A tyrosine stands in a loop at this binding site, offering an aromatic ring for a binder to rest against, with a threonine and several arginines nearby. The target is a nitroreductase domain-containing protein from Propionibacteriaceae, possibly just one domain of it.

Target sequence: MANHTHEINDLLRGRWSPRNFDSTHDIAREDIDMMLEAARWAPSAMNRQPWKFIVGLRDETRERIDKHVRGYSDWALDASALIVNCYQKNPDSALDFALYDLGGAVAHMSVEAEDIGAKLRQFATFDRDGLANEFGLGDEWIPVTICAVGTPGEMASSFGRERKPASELTF

Starting minibinder, 84 residues: SIFLDPSLSLQEKHDIVLKIILETLSENGLEESIIEKMKKVFDESSSKEEALIKILGMVAESGQKEEVPKELGDLVEDNIFPIV

Structure prediction before any mutation:
Amino acid sequence: MANHTHEINDLLRGRWSPRNFDSTHDIAREDIDMMLEAARWAPSAMNRQPWKFIVGLRDETRERIDKHVRGYSDWALDASALIVNCYQKNPDSALDFALYDLGGAVAHMSVEAEDIGAKLRQFATFDRDGLANEFGLGDEWIPVTICAVGTPGEMASSFGRERKPASELTF
Amino acid sequence: SIFLDPSLSLQEKHDIVLKIILETLSENGLEESIIEKMKKVFDESSSKEEALIKILGMVAESGQKEEVPKELGDLVEDNIFPIV
Repeated sequence: MANHTHEINDLLRGRWSPRNFDSTHDIAREDIDMMLEAARWAPSAMNRQPWKFIVGLRDETRERIDKHVRGYSDWALDASALIVNCYQKNPDSALDFALYDLGGAVAHMSVEAEDIGAKLRQFATFDRDGLANEFGLGDEWIPVTICAVGTPGEMASSFGRERKPASELTF
Repeated sequence: SIFLDPSLSLQEKHDIVLKIILETLSENGLEESIIEKMKKVFDESSSKEEALIKILGMVAESGQKEEVPKELGDLVEDNIFPIV
């Protein structure tokens, strides 16, 4: 029933990427599970579902992720959860949609985070090779971005929320 | 901010971020030979984004971590890779 007034879904409009996080916030594992469920329902080319996620809360997995984030994106160390977004290469296809499909799954995850009352910021500045080696990803699974998930810090601000006019979206 | 300036091309943004990083490192006493290696990594890379991330790794290896690295990583992430 959304958009009877020609407005988009509030979750899509309302989400934003915080510059920092409240280090005392602990997101519930059940909320992370719901975000992963949202990712699981994303469409993918040939239903290949070419994604896998490494989830770090306040646990040993998180310490292993932090090792490869520290010195690159120190602000992210304060987030309640870090989720490493990986795609599986599809070398048998002339049009490999795996990276594109991962982007859709992460978009689903971002919207679900907003619904559960969390904020999510994706970031790309981390030791990609070190992280891949840490988790034994080989050359099959490629980490692309990490989601920092939690509650914005007291002085957090967004990067701005400007969008090009809708008339510029089409040819 | 560099990210939000519509008058800057992507290459100009990359160049400005690199300049700030190298000037900051020089002002904080990093050896000029290491700074020259960082510039070479950037100049020779086909992906300037990956080069900037690699340069952050070189800072960590140099032992300058405690005084500067936090701000430099944030600079790269906020101005080259903000996914907003």

All binding outcomes and structures here come from computation rather than measurement. The binder meets the target through helix 3, helix 4 and its C-terminal tail. Each trial mutates the template, meaning the best binder so far.

## Trial 1: F3R and P82I

Binder Phe3, in the N-terminal loop, has no lasting target contact, while Pro82 in the tail lies against target Phe159. Predicted affinity goes up sharply, and this variant becomes the template. Ile82 still meets Phe159, perhaps fitting the ring better, while Arg3 sits near the like-charged target Arg19. Neither mutation can be credited alone.

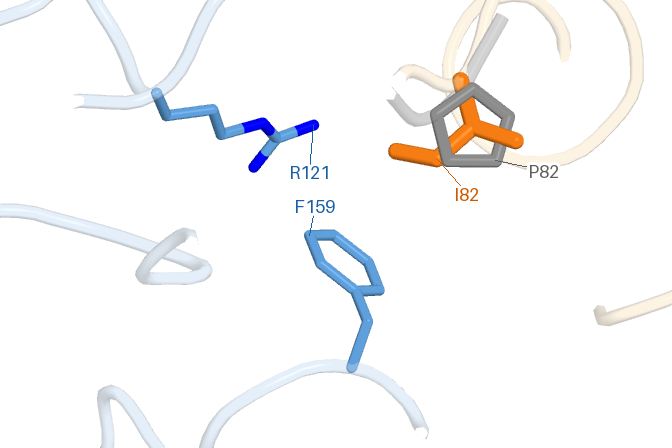
P82I beside target Arg121 and Phe159, with the old side chain gray, the new one orange and target residues blue. These views use one predicted model apiece and draw its polar contacts as dashes; only those that persist from model to model count as bonds in the text.

## Trial 2: E77V

Binder Glu77, on helix 4, forms a salt bridge with target Arg121, touches Phe123 and Thr125, and hydrogen-bonds to Thr125's backbone and side chain. In summary, E77V is a large predicted setback. The variant cannot be placed reliably, probably because valine supplies none of those polar bonds.

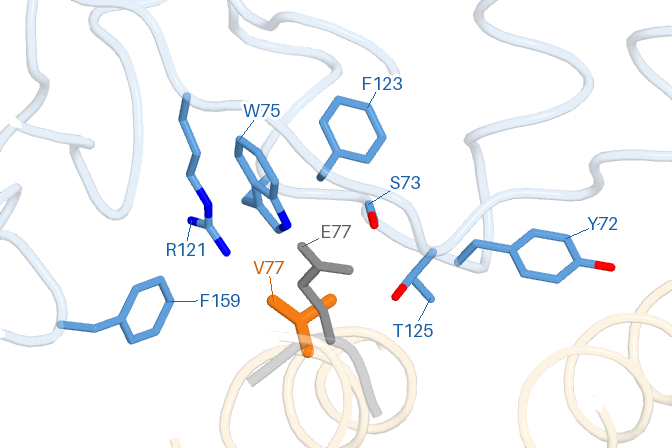
E77V with target Arg121, Phe123 and Thr125.

## Trial 3: P69D and D78E

On binder helix 4, Pro69 grazes target Gly71 and Asp78 pairs with target Arg121. This variant is predicted to bind much worse. Its placement is uncertain. The longer glutamate may misalign the salt bridge, or the new charge at 69 may be unwelcome.

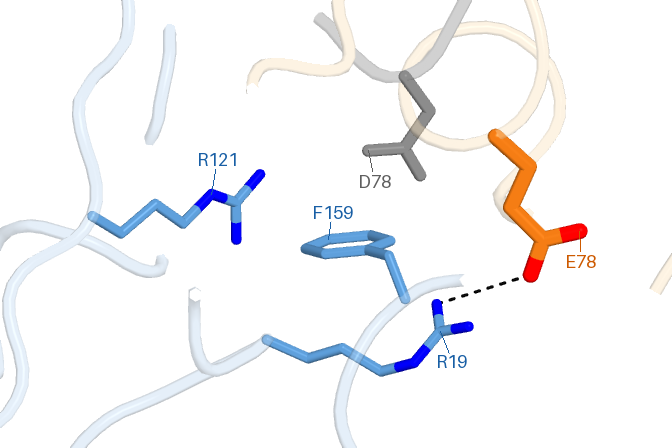
D78E with target Arg19, Arg121 and Phe159.

## Trial 4: G57M and E77N

Binder Gly57, on helix 3, brushes target Tyr72, and Glu77 holds target Arg121 and Thr125. Modelled affinity is greatly diminished versus the template. No dependable complex emerges. Asparagine lacks glutamate's charge and reach, and methionine may crowd the tyrosine.

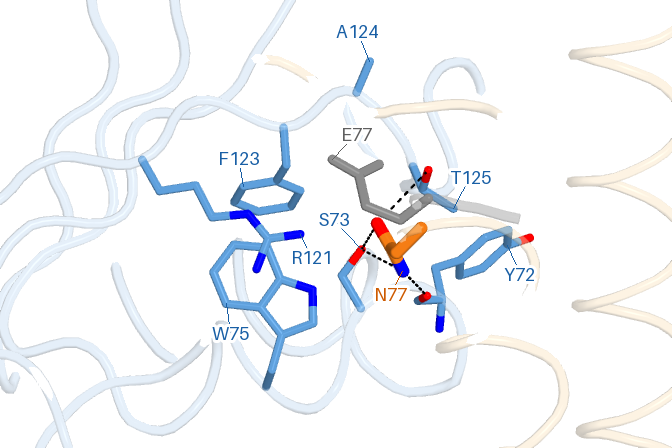
E77N with target Arg121, Phe123 and Thr125.

## Trial 5: V76Y and V84S

Binder Val76, on helix 4, rests on target Thr125, and the terminal Val84 on target Phe159. The prediction is that this variant will lose much of its affinity. Its contacts are unresolved. Tyrosine may be too bulky, or serine too polar for the target's ring.

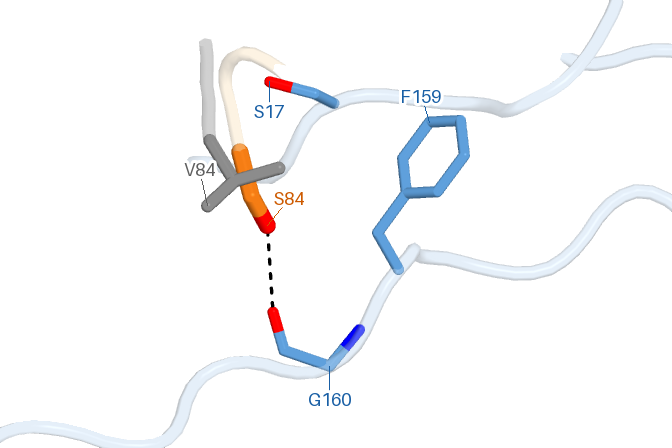
V84S with target Ser17, Phe159 and Gly160.

## Trial 6: L56Y and P69Y

Binder Leu56, on helix 3, leans on target Tyr72, while Pro69 skims the adjacent Gly71. Binding is expected to decrease steeply relative to the template. No clear binding position appears, possibly because this target loop cannot accommodate the added rings.

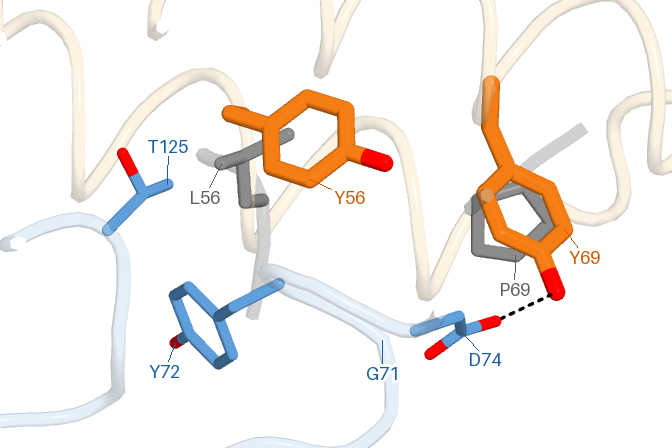
L56Y and P69Y with target Gly71 and Tyr72.

## Trial 7: P69V and E77Q

These mutations replace the proline near target Gly71 and the glutamate paired with target Arg121. Predicted affinity goes down sharply. Val69 contacts Gly71, and Gln77 keeps the hydrogen bonds to target Thr125, but the salt bridge disappears and binder Val76 leaves Thr125. Because glutamine is shaped like glutamate, the missing charge is a likely cause, though it is not tested alone.

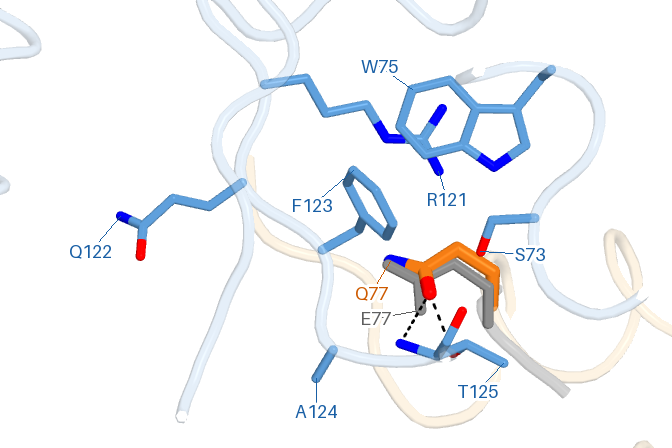
E77Q with target Arg121, Phe123 and Thr125.

## Trial 8: L56F

Binder Leu56, which lies against target Tyr72, now changes on its own. The predicted result is a major setback. Phe56 touches both Tyr72 and target Thr125, so the contacts do not explain the loss. A rigid ring may simply fit less comfortably than leucine.

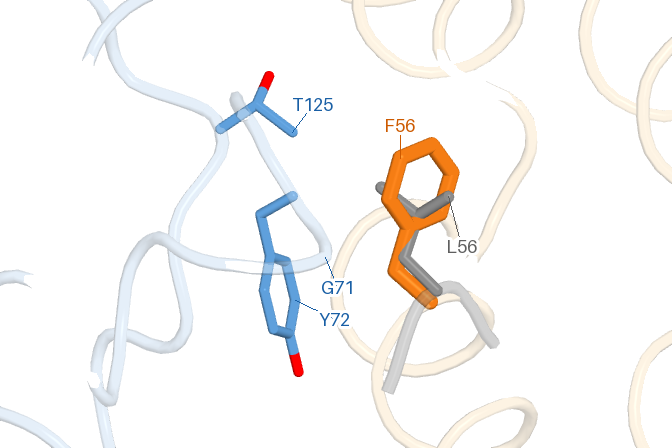
L56F with target Gly71, Tyr72 and Thr125.

## Trial 9: E77F and I83Q

Binder Glu77 bonds to target Arg121 and Thr125, and Ile83 in the tail sits against target Gln122. Here the variant is computed to bind far worse. It finds no convincing orientation. Phenylalanine cannot replace the acid's polar bonds, and glutamine may loosen the tail.

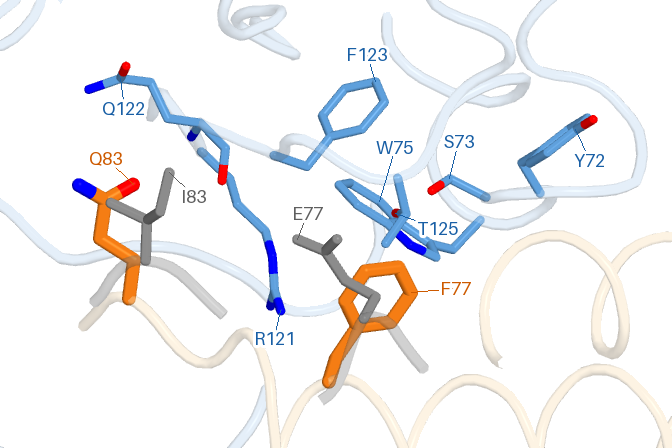
E77F and I83Q with target Arg121, Gln122 and Thr125.

## Trial 10: L56F and E77K

The leucine against target Tyr72 changes together with the glutamate facing target Arg121. Predicted affinity is severely diminished versus the template. The new contacts cannot be trusted, but L56F is already costly alone, and lysine probably adds repulsion from the arginine.

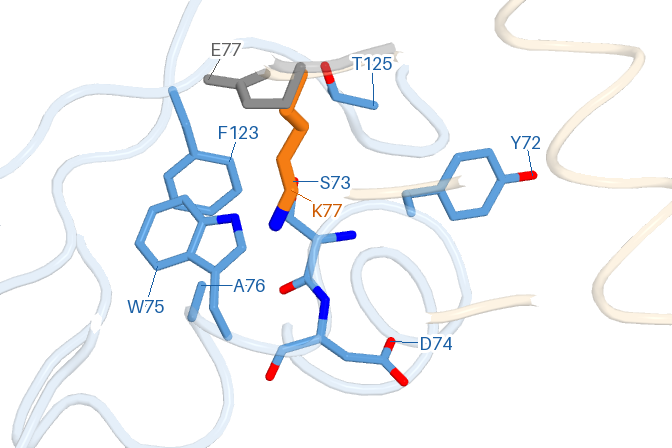
E77K laid onto the template's pose, with target Trp75, Phe123 and Thr125.

## Trial 11: F81I

Binder Phe81, on helix 4, covers target Ala124. The F81I variant is predicted to lose affinity. Ile81 still meets Ala124, binder Arg3 reaches target Phe159, and binder Asp74 engages target Trp75 and the backbone of target Asp74. However, binder Val76 leaves target Thr125, suggesting that the smaller side chain lets the helix shift unfavorably.

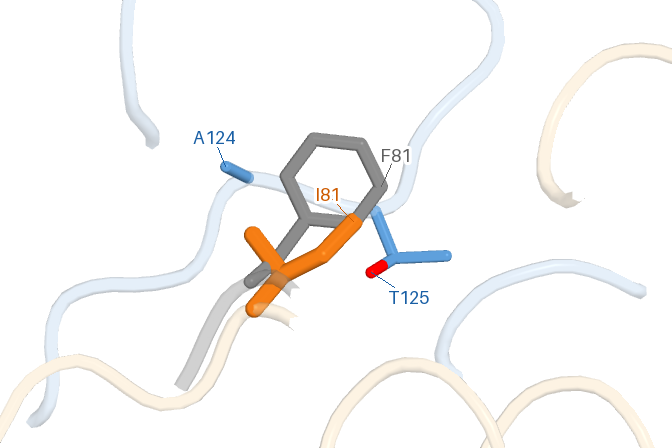
F81I with target Ala124 and Thr125.

## Trial 12: R3I and I53E

Binder Arg3 lies near target Arg19, and Ile53, on helix 3, contacts target Tyr72 and Thr125. Binding is expected to fall far below the template's. The complex is poorly defined. Burying an acid at 53 is a plausible cost, though losing Arg3 may also matter.

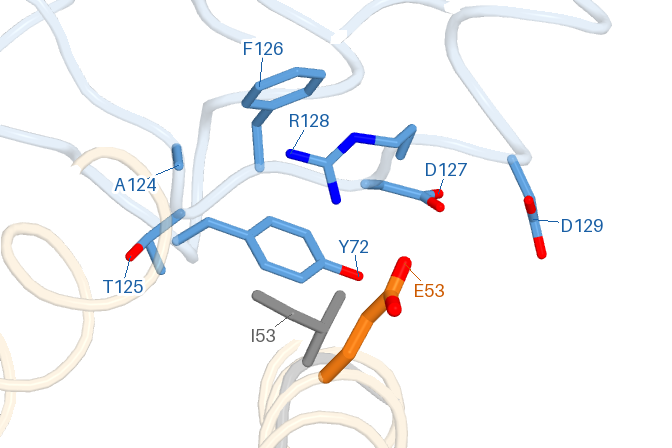
I53E laid onto the template's pose, with target Tyr72, Thr125 and Asp127.

## Trial 13: E77H and I83T

Binder Glu77 grips target Arg121 and Thr125, while Ile83 meets target Gln122. Predicted affinity goes down. His77 hydrogen-bonds to target Ser73, Trp75 and the Tyr72 backbone, and Thr83 moves to target Ser17. Other contacts appear too, but binder positions 77 and 78 both lose their salt bridges to Arg121, and Phe81 leaves target Ala124. The new bonds seem to compensate only partly.

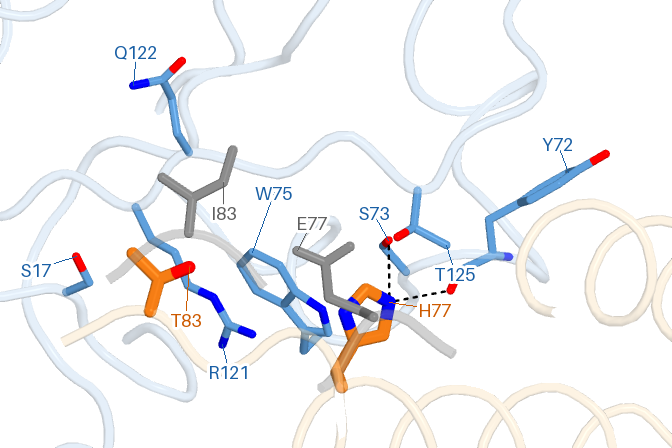
E77H and I83T with target Ser17, Ser73, Trp75 and Arg121.

## Trial 14: I53L and P69V

Binder Ile53 rests on target Tyr72 and Thr125, and Pro69 only just reaches target Gly71. The pair amounts to a predicted improvement and enters the template. Leu53 keeps both partners, and Val69 settles against Gly71. Meanwhile, binder Val76 leaves Thr125, and Glu77 loses target Phe123 and its bond to the Thr125 backbone. Better seating of either helix may outweigh those losses.

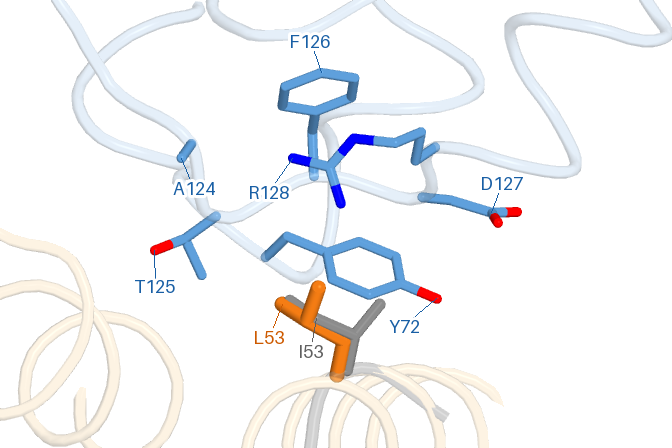
I53L with target Tyr72 and Thr125.

## Trial 15: R3A and G73Y

Binder Arg3 neighbors target Arg19, and Gly73, on helix 4, lightly touches target Tyr72 and Thr125. This variant is modelled as binding much worse. No reliable arrangement is found. Glycine may allow a close approach that tyrosine blocks, although Arg3 is removed as well.

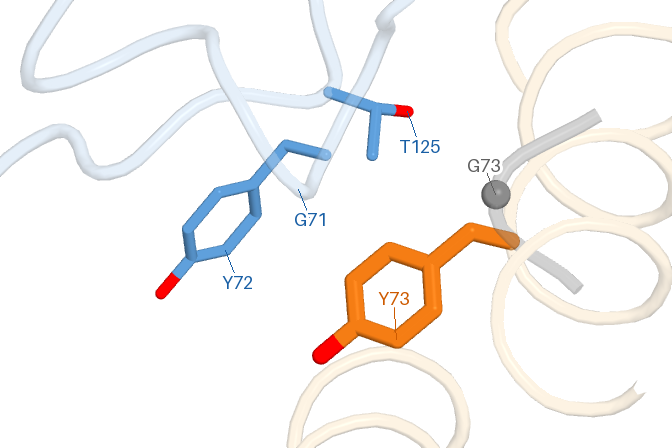
G73Y with target Gly71, Tyr72 and Thr125.

## Trial 16: A60K

Binder Ala60, on helix 3, makes only glancing contact with target Gly71. Computed affinity is improved, and A60K joins the template. Lys60 lies along target Arg70 and hydrogen-bonds to the backbones of target Lys67 and Arg70. Its long side chain probably helps by delivering an amino group to carbonyl oxygens, even though both partners are basic residues.

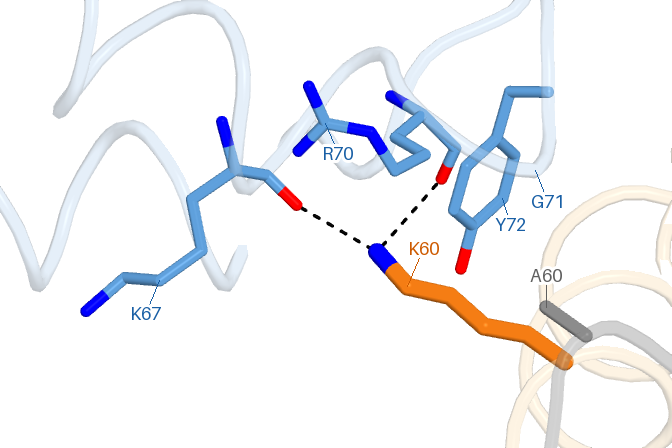
A60K with target Lys67, Arg70 and Gly71.

## Trial 17: L53I and V69Q

In the current template, Leu53 contacts target Thr125 and Val69 contacts target Gly71. The variant is predicted to keep about the same affinity, so the template stays. Ile53 adds contact with target Tyr72, while Gln69 merely grazes Gly71. The effects may be small, or they may cancel.

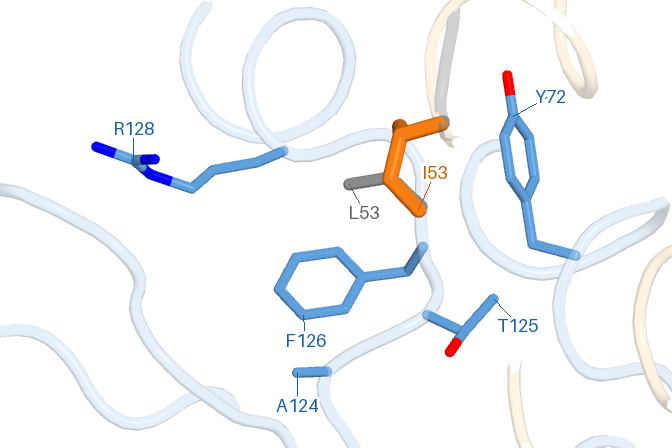
L53I with target Tyr72, Thr125 and Arg128.

## Trial 18: L53I

Binder Leu53, against target Thr125, now reverts alone. Binding is expected to stay roughly level, and the template is unchanged. Ile53 again touches target Tyr72 and Thr125, so the two isomers appear interchangeable. This points to P69V for the gain in trial 14, although Lys60 has arrived since. Because glutamine also serves at 69, removing proline may matter more than adding valine.

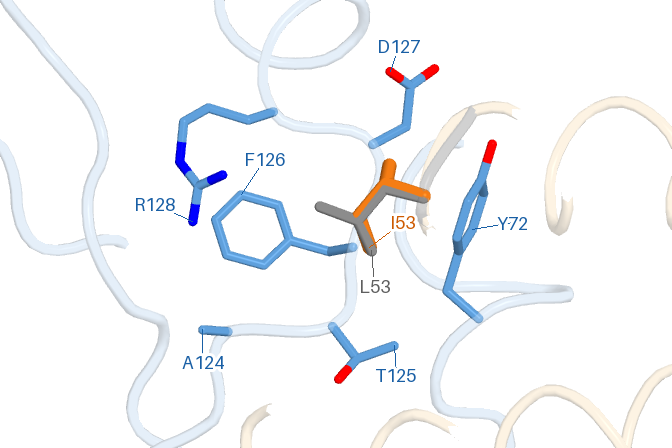
L53I with target Tyr72, Ala124 and Thr125.

## What the target wants

The best design comes from trial 16 and carries F3R, I53L, A60K, P69V and P82I. It is predicted to bind far better than the start, with a confidently modelled interface.

Final sequence: SIRLDPSLSLQEKHDIVLKIILETLSENGLEESIIEKMKKVFDESSSKEEALLKILGMVKESGQKEEVVKELGDLVEDNIFIIV

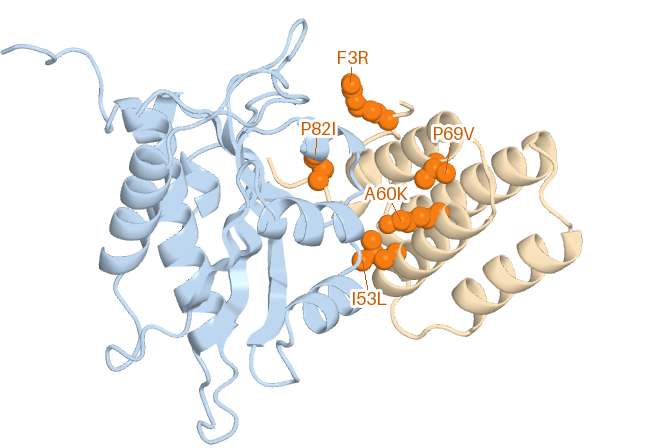
The final complex, with the target pale blue, the binder pale orange and side chains that differ from the start as orange spheres.

The predictions favor glutamate at binder position 77, where it joins target Arg121 and Thr125. Every variant replacing it fares worse, although only valine is tested alone. Along the target loop around Tyr72, they favor leucine or isoleucine at binder position 53, leucine at 56, a lysine at 60 that reaches the backbone, and valine or glutamine at 69. Toward the binder's C-terminus, they favor phenylalanine at 81 over target Ala124, followed by a hydrophobic tail at 82 to 84 against target Phe159 and Gln122. Binder Arg3 is retained, but its contribution is unclear.

The predictions argue directly against phenylalanine at 56, valine at 77 and isoleucine at 81. Paired mutations also suggest, less firmly, avoiding bulky residues at 57, 73 and 76, an acid at 53 or 69, a longer acid at 78, and polar residues in the tail.